# Substitutions in a minibinder against a STAS domain-containing protein

The target was a STAS domain-containing protein from Halomonadaceae.

Target sequence: MTTLLSMPQVSLIAQPCALAVQGDLNVNAAAELAAAGVKWLESSRLADVVLDFSGVTKASSAAISVLFEWLRACHSLGIVVTSIALSTPLERLTSLAELDALIGSPNAEA

Starting minibinder sequence: SDAEPRRAQERIANFVKKVYGVSEENAREALERAFEKLKREGELALWRESKRGRLQLITMFIGELLDAIREIEAAQ

Structure prediction before any mutation:
């Protein structure tokens, strides 16, 4: 695993087929994390990826915007997102926006 | 029918409108562009194929929606 970006309150970590965020993804970090993740996705040549936000410690629309920017990049690059893992605060935020079933963690293929 | 994927995509567009500060008019135009493109390309069938197909359709919609927003705003 590789640390792509390390800021005082949040880190971006690459794993073989996963892009993970750990810490407080606030508005101050969002643009830089989004860009770093997109850059990694562009160079990865992956067919599939997991987007792992389970380590995000606070509910934040900035965190969801980073997720959405990475989903756009994956679509543009032809990378299949196989799962999205959300932390409890982010799951609660998506439920309030009525997005819970859409971007939750569909871990098993049906 | 396309009603379920349409309603899901409307919820995403509403979220994007609020978070990205997009006007109601521009968000609606972007939604229509993104939805009609995916419908024309036959992608809406993914909704019924599996949970992964649904996730793939949502991923594609978010990508197309954000691209449409950028295109619309660049033209203003």

All structures and binding outcomes described here were predicted by computation, not measured in a laboratory.

## Trial 1: Leu55→Tyr and Asp67→Ser

Substituting Leu55→Tyr and Asp67→Ser in the binder was predicted to impair binding severely. The starting design remained the reference, meaning the best design so far, on which each trial was built and against which it was judged.

Both positions lay in binder helix 4. Leu55 had rested against target Val81 and Ile84; tyrosine kept Ile84 but exchanged Val81 for Ile103, Gly104 and Pro106. Asp67 had formed a salt bridge with target Arg72, which the neutral serine only grazed. Either change could have caused the decline.

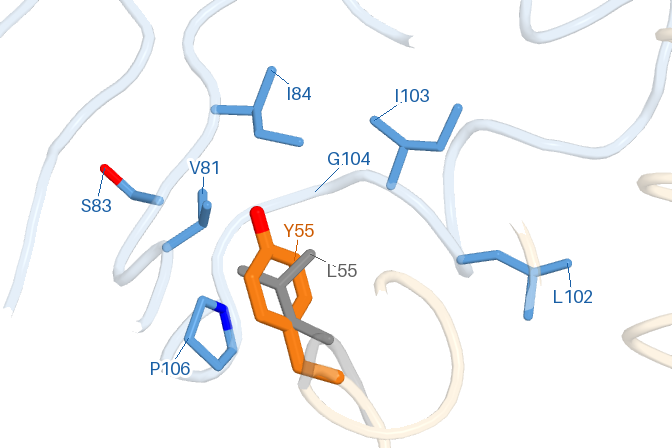
Leu55→Tyr, with the old side chain in gray, the new one in orange, and target residues including Val81, Ile84, Ile103 and Pro106 in blue. Each close-up shows one of several predicted models, with close polar atoms joined by dashes; the description keeps to bonds found in a majority of the models.

## Trial 2: Leu55→Glu and Glu64→Asp

Benchmarked against the reference, the variant with Leu55→Glu and Glu64→Asp ranked far lower for predicted binding. It could not be placed reliably on the target, so its contacts were unknown. The first substitution put a charge where leucine had met nonpolar Val81 and Ile84 of the target, and the second shortened a helix 4 side chain that had hydrogen-bonded to target His75. Both were plausible liabilities.

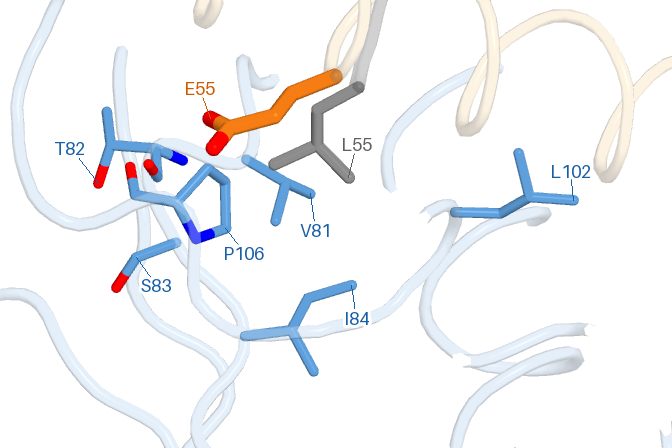
Leu55→Glu, laid onto the earlier design's pose near target Val81, Thr82, Ser83 and Ile84.

## Trial 3: Ile62→Arg and Arg70→Ala

The variant with Ile62→Arg and Arg70→Ala showed greatly reduced binding in the prediction, and no dependable binding geometry emerged. In helix 4 of the reference, Ile62 lay against target Phe68 and Leu71, a hydrophobic surface presumably ill suited to arginine. Binder Arg70 paired with target Glu69 while also touching the like-charged Arg72, and alanine could not supply that salt bridge. The two effects were not separated.

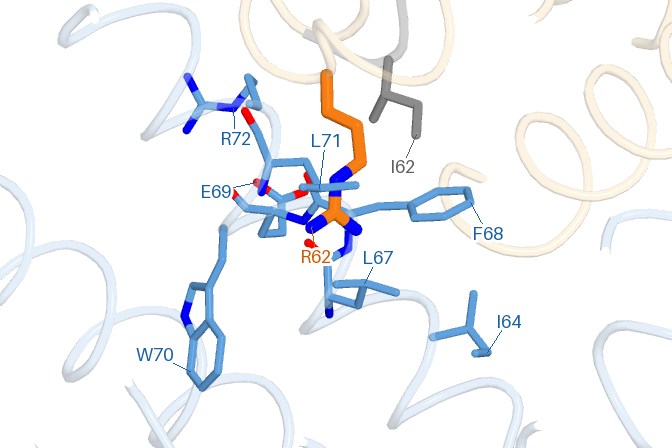
Ile62→Arg, laid onto the earlier design's pose near target Phe68, Leu71 and Arg72.

## Trial 4: Arg11→Lys and Thr59→Leu

Arg11→Lys with Thr59→Leu was flagged in the modelling as probably much looser than the reference. Arg11, in binder helix 1, had only skirted target Glu98, Leu99 and Leu102, while Thr59 in helix 4 had sat against target Leu71. The larger leucine may have crowded that site, but the variant's placement was too uncertain to show this, and the lysine may also have mattered.

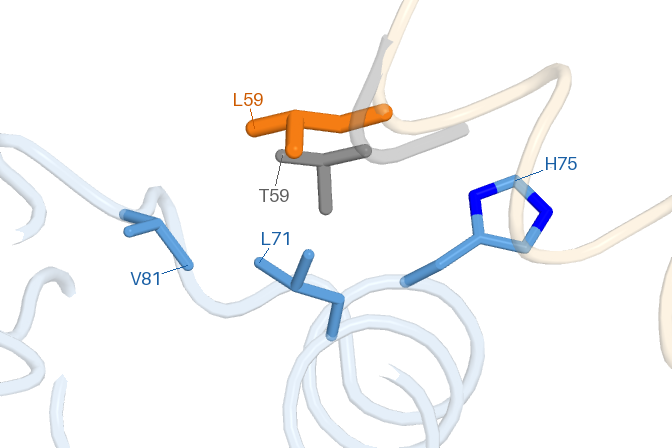
Thr59→Leu with target Leu71, His75 and Val81.

## Trial 5: Phe15→Met

Phe15→Met was predicted to improve binding, and the variant became the reference. From helix 1, phenylalanine had contacted target Ile64, Phe68, Ala97 and Leu99. Methionine retained Ile64 and Phe68 and reached Thr94 as the binder shifted.

Elsewhere, binder Gln9, Ile12 and Val19 gained contacts with target Leu102, Glu98 and Ile64, respectively, while binder Ala8, Val16 and Tyr20 lost theirs with target Leu102, Phe68 and Ser65. A flexible nonpolar chain may have fitted this hydrophobic patch more easily than a rigid ring.

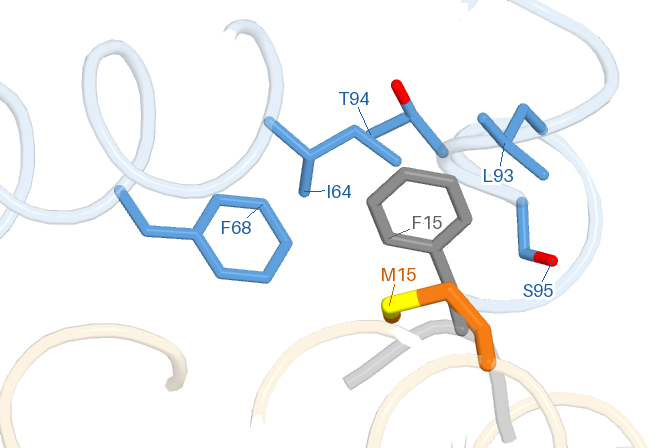
Phe15→Met, with the old binder laid onto the new pose, near target Ile64, Phe68 and Thr94.

## Trial 6: Lys18→Leu

Compared with the reference, the Lys18→Leu variant ranked higher for predicted binding and was carried forward. Lysine in helix 1 had touched target Leu93, whereas leucine made no lasting contact.

The binder shifted again: its Val16 regained target Phe68, and its Tyr20 regained target Ser65 and hydrogen-bonded to Glu69. The recently acquired contacts of binder Gln9 and Ile12 disappeared, as did a salt bridge from binder Arg54 to target Asp100. The benefit therefore seemed indirect, perhaps arising from how helix 1 was seated.

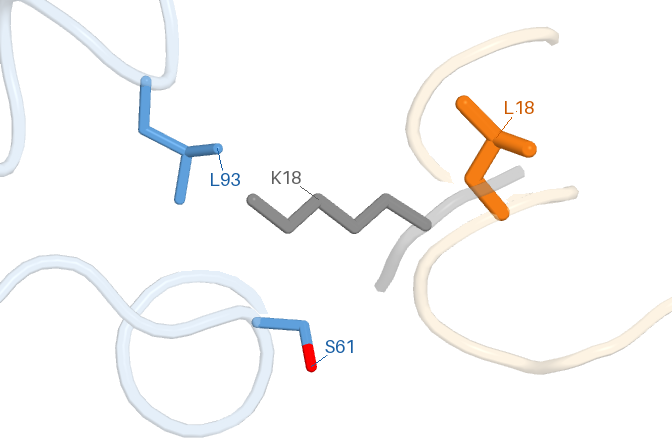
Lys18→Leu with target Ser61 and Leu93.

## Trial 7: Asp67→Gln

The Asp67→Gln variant showed sharply reduced computed binding. The salt bridge to target Arg72 vanished, and glutamine found no stable partner. Target His75 also gained contact with binder Thr59 and lost its packing against binder Glu64. Since glutamine is polar but neutral, the result suggested that position 67 needed a negative charge.

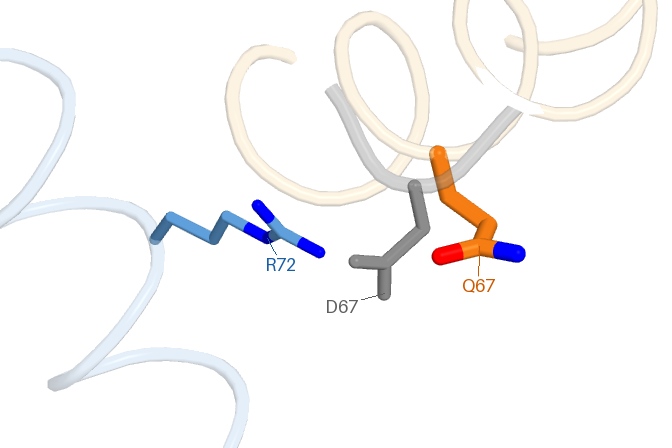
Asp67→Gln with target Arg72.

## Trial 8: Asp2→Asn and Gln9→Ala

Together, Asp2→Asn and Gln9→Ala were predicted to improve binding, and both entered the reference. Neither position 2, in a binder loop, nor position 9, in helix 1, held a persistent target contact before or after, so contacts did not explain the gain. Alanine generally favors helices and asparagine removed a charge, but neither substitution was tried alone.

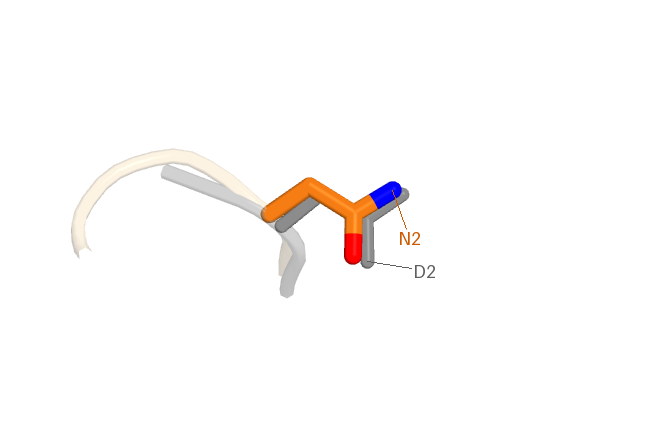
Asp2→Asn, with no target residue near enough to be drawn.

## Trial 9: Arg48→Glu

Arg48→Glu was flagged by the prediction as probably looser than the reference. This helix 3 position made no sustained contact with the target as either residue. Reversing its charge may have altered longer-range electrostatics or the binder's own stability, but the contacts offered no explanation.

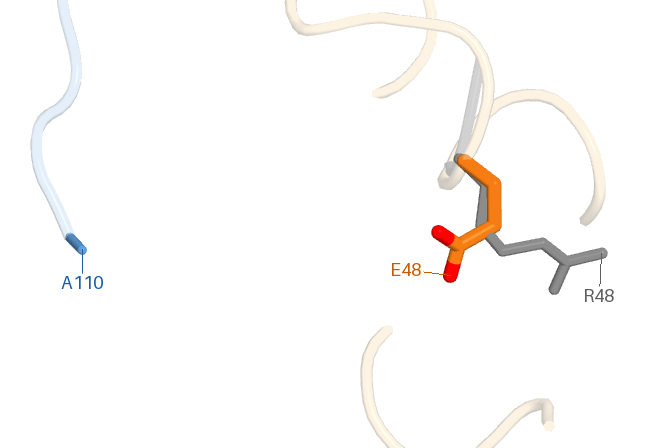
Arg48→Glu with target Ala110.

## Trial 10: Tyr20→Glu and Ile58→Val

Set against the reference, the variant with Tyr20→Glu and Ile58→Val ranked about equally for predicted binding and was not adopted. Tyr20 in helix 1 had lain against target Ser65 and Glu69, hydrogen-bonding to Glu69 and to the Ser65 backbone. Glutamate made a hydrogen bond to Ser65.

In helix 4, Ile58 had pressed on target Leu102, whereas the smaller valine only brushed Leu102 and Ile103. Binder Leu55 also lost target Val81. The thinner packing was apparently tolerated, although opposing effects of the substitutions could have cancelled.

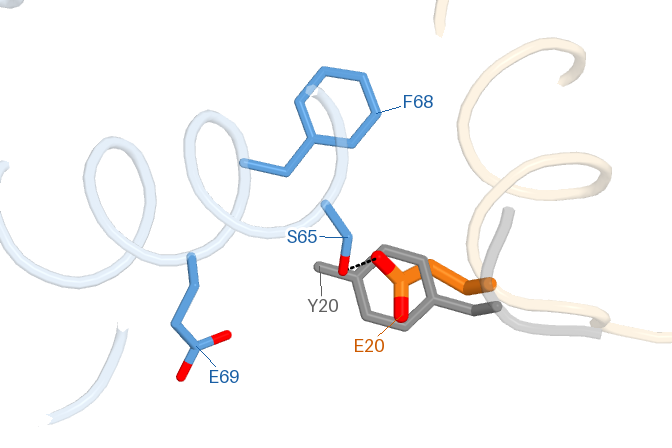
Tyr20→Glu with target Ser65, Phe68 and Glu69.

## Trial 11: Tyr20→Arg

The Tyr20→Arg variant showed much weaker modelled binding. Arginine settled on no target residue, and binder Glu64 lost its packing against target His75. Tyrosine and glutamate had both hydrogen-bonded to target Ser65, so this polar attachment may have mattered more than the aromatic ring.

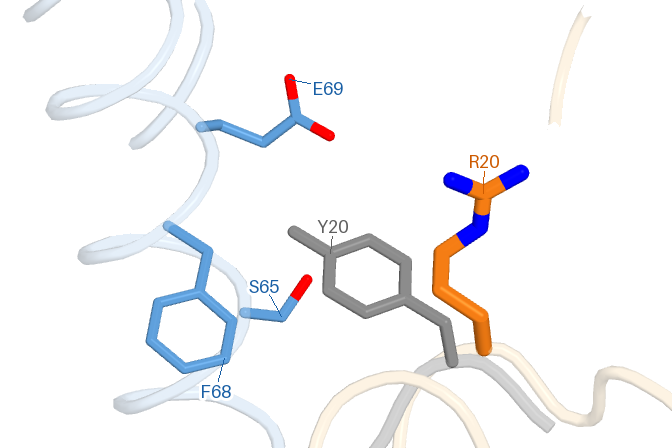
Tyr20→Arg with target Ser65, Phe68 and Glu69.

## Trial 12: Glu64→Asp

On its own, Glu64→Asp was predicted to impair binding greatly. Glutamate had both leaned on target His75 and hydrogen-bonded to it, while aspartate scarcely reached it. A new contact between binder Arg11 and target Ala97 evidently did not compensate. With the charge unchanged, the likely cause was the loss of one methylene group of reach.

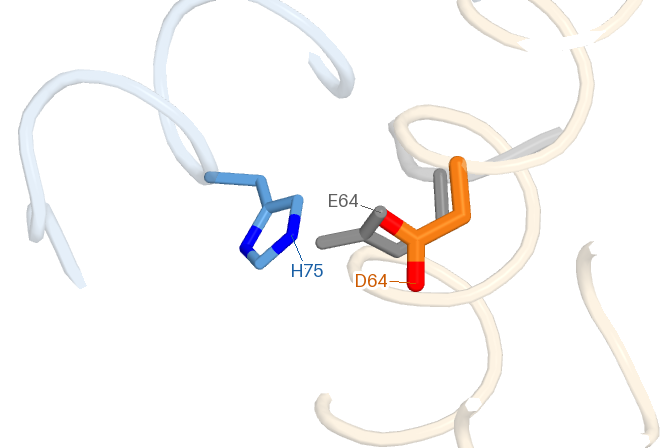
Glu64→Asp with target His75.

## Trial 13: Arg52→Leu

Arg52→Leu was computed to be probably indistinguishable in binding from the reference, which was kept. Arginine in helix 4 had made only glancing contact with Thr82, in a target loop, and leucine settled against it more fully. That added packing appeared to bring little net benefit.

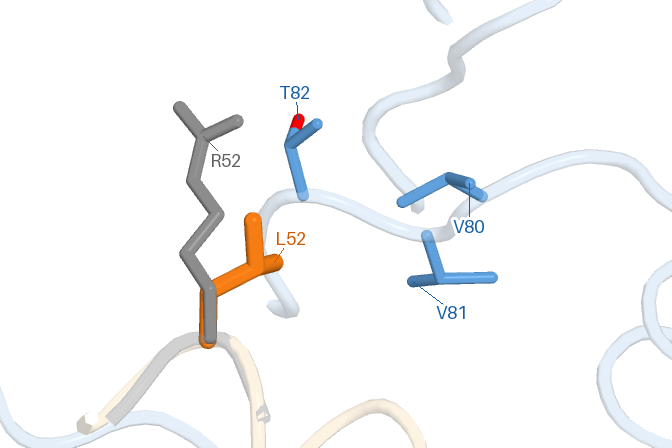
Arg52→Leu with target Val80, Val81 and Thr82.

## Trial 14: Arg54→Tyr

Benchmarked against the reference, the Arg54→Tyr variant ranked far lower for predicted binding. Arginine in helix 4 had hardly met target Ala101 and Leu102, whereas tyrosine lay against both and hydrogen-bonded to the Leu102 backbone. These closer contacts did not account for the decline, though the loss of positive charge may have contributed.

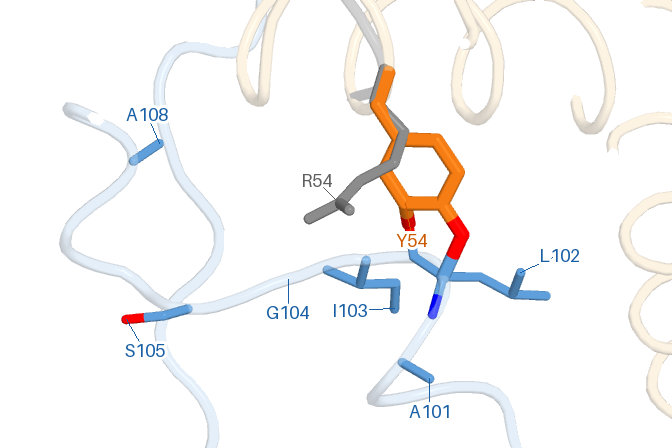
Arg54→Tyr with target residues including Ala101, Leu102 and Ile103.

## Trial 15: Lys51→Asn

The Lys51→Asn variant showed a large reduction in predicted binding. Lysine in helix 4 had rested on target Pro106. Asparagine instead touched target Leu102 and Ala108 and hydrogen-bonded to the Ser105 backbone, while its own backbone bonded to that of Ala108. The new bonds may not have repaid the cost of shedding water, but the contacts alone left the result unexplained.

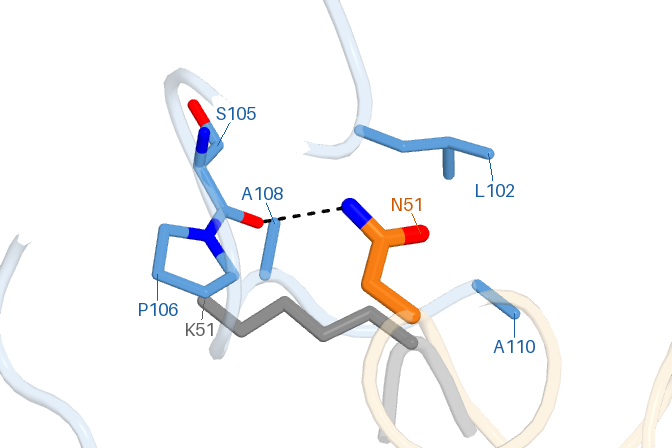
Lys51→Asn, with the old binder laid onto the new pose, near target Leu102, Ser105, Pro106 and Ala108.

## Trial 16: Val19→Ala

Val19→Ala was flagged in the calculation as probably far looser than the reference. Valine in helix 1 had spanned target Ser61, Ile64 and Ser65, and alanine reached only Ser61. In helix 4, Leu55 lost target Ser83 and Ile84, and Glu64 lost its packing on target His75. Valine's branched side chain therefore seemed to help seat the binder as a whole.

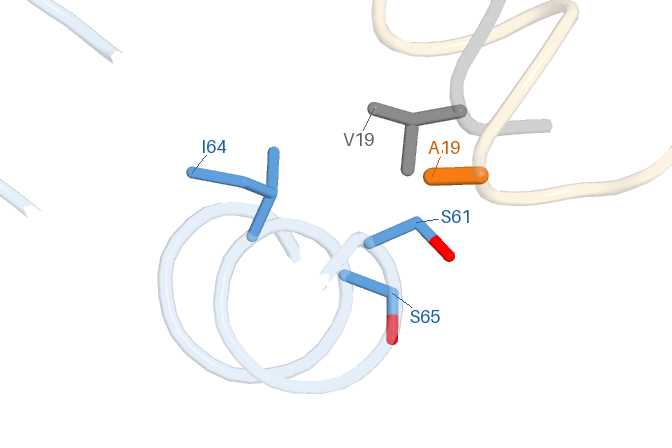
Val19→Ala with target Ser61, Ile64 and Ser65.

## Trial 17: Val19→Tyr

Val19→Tyr was predicted to weaken binding severely. Tyrosine kept target Ser61 and Ile64 but lost Ser65, and neighboring binder Tyr20 no longer lay against target Glu69. With both a smaller and a larger residue disfavored, the site appeared to select for roughly valine's size and shape.

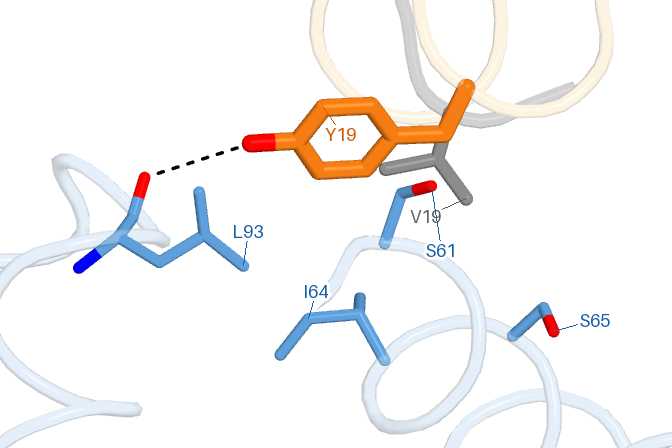
Val19→Tyr with target Ser61, Ile64, Ser65 and Leu93.

## Trial 18: Asp67→Arg

Relative to the reference, the Asp67→Arg variant ranked far lower for computed binding. The new arginine held no regular target contact, and binder Tyr20 lost its packing against target Glu69. Repulsion from target Arg72 was possible, but the simpler inference was the missing salt bridge, a loss shared with the serine and glutamine variants.

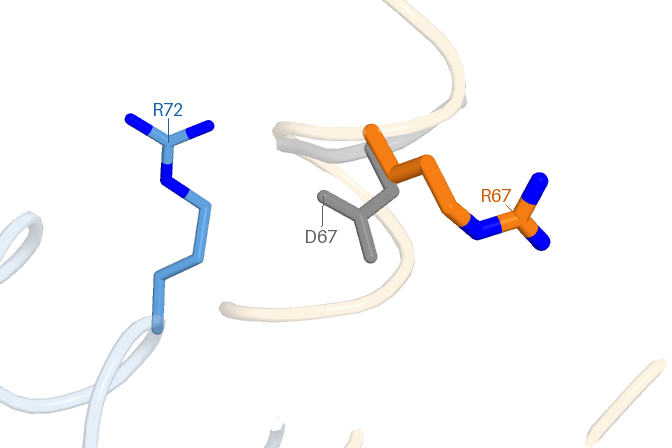
Asp67→Arg with target Arg72.

## The final design: Asp2→Asn, Gln9→Ala, Phe15→Met and Lys18→Leu

The best design overall was the reference established in trial 8. It ranked far above the start for predicted binding, and its interface was modelled with confidence. Of its substituted residues, only Met15 steadily touched the target, at Ile64, Phe68 and Leu99 in the final complex.

Final sequence: SNAEPRRAAERIANMVKLVYGVSEENAREALERAFEKLKREGELALWRESKRGRLQLITMFIGELLDAIREIEAAQ

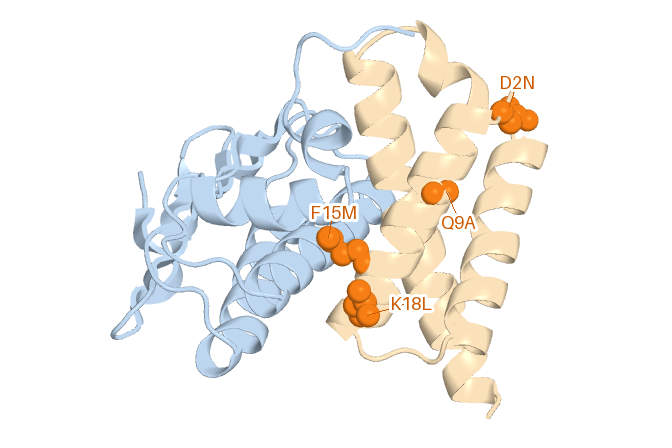
The whole final complex, with the target in pale blue, the binder in pale orange, and side chains that differ from the start as orange spheres.

## What the predictions favored

The predictions favored a largely nonpolar face on binder helices 1 and 4. Binder Met15, Val16, Ile62 and Leu66 gathered around target Phe68, Thr59 met target Leu71, and Leu55 covered target Val81 through Ile84. Single substitutions supported flexible methionine over phenylalanine at position 15, and valine over alanine or tyrosine at 19. The case for keeping Leu55, Thr59 and Ile62 was less direct, since they were changed only in pairs with other residues.

The polar positions called for matched charge and reach: aspartate at 67 for target Arg72, glutamate at 64 for target His75, and probably a side chain at 20 able to hydrogen-bond to target Ser65. Away from direct contact, the predictions favored binder Leu18, the combination of Asn2 and Ala9, and arginine over glutamate at 48.

The changes to avoid were neutralizing or reversing the charge at 67, shortening 64, resizing 19, placing arginine at 20 and, more tentatively, introducing charge at 55 or 62. Binder Lys51 and Arg54 were also best retained, since their replacements made new hydrogen bonds to the target and were still predicted to bind far more weakly.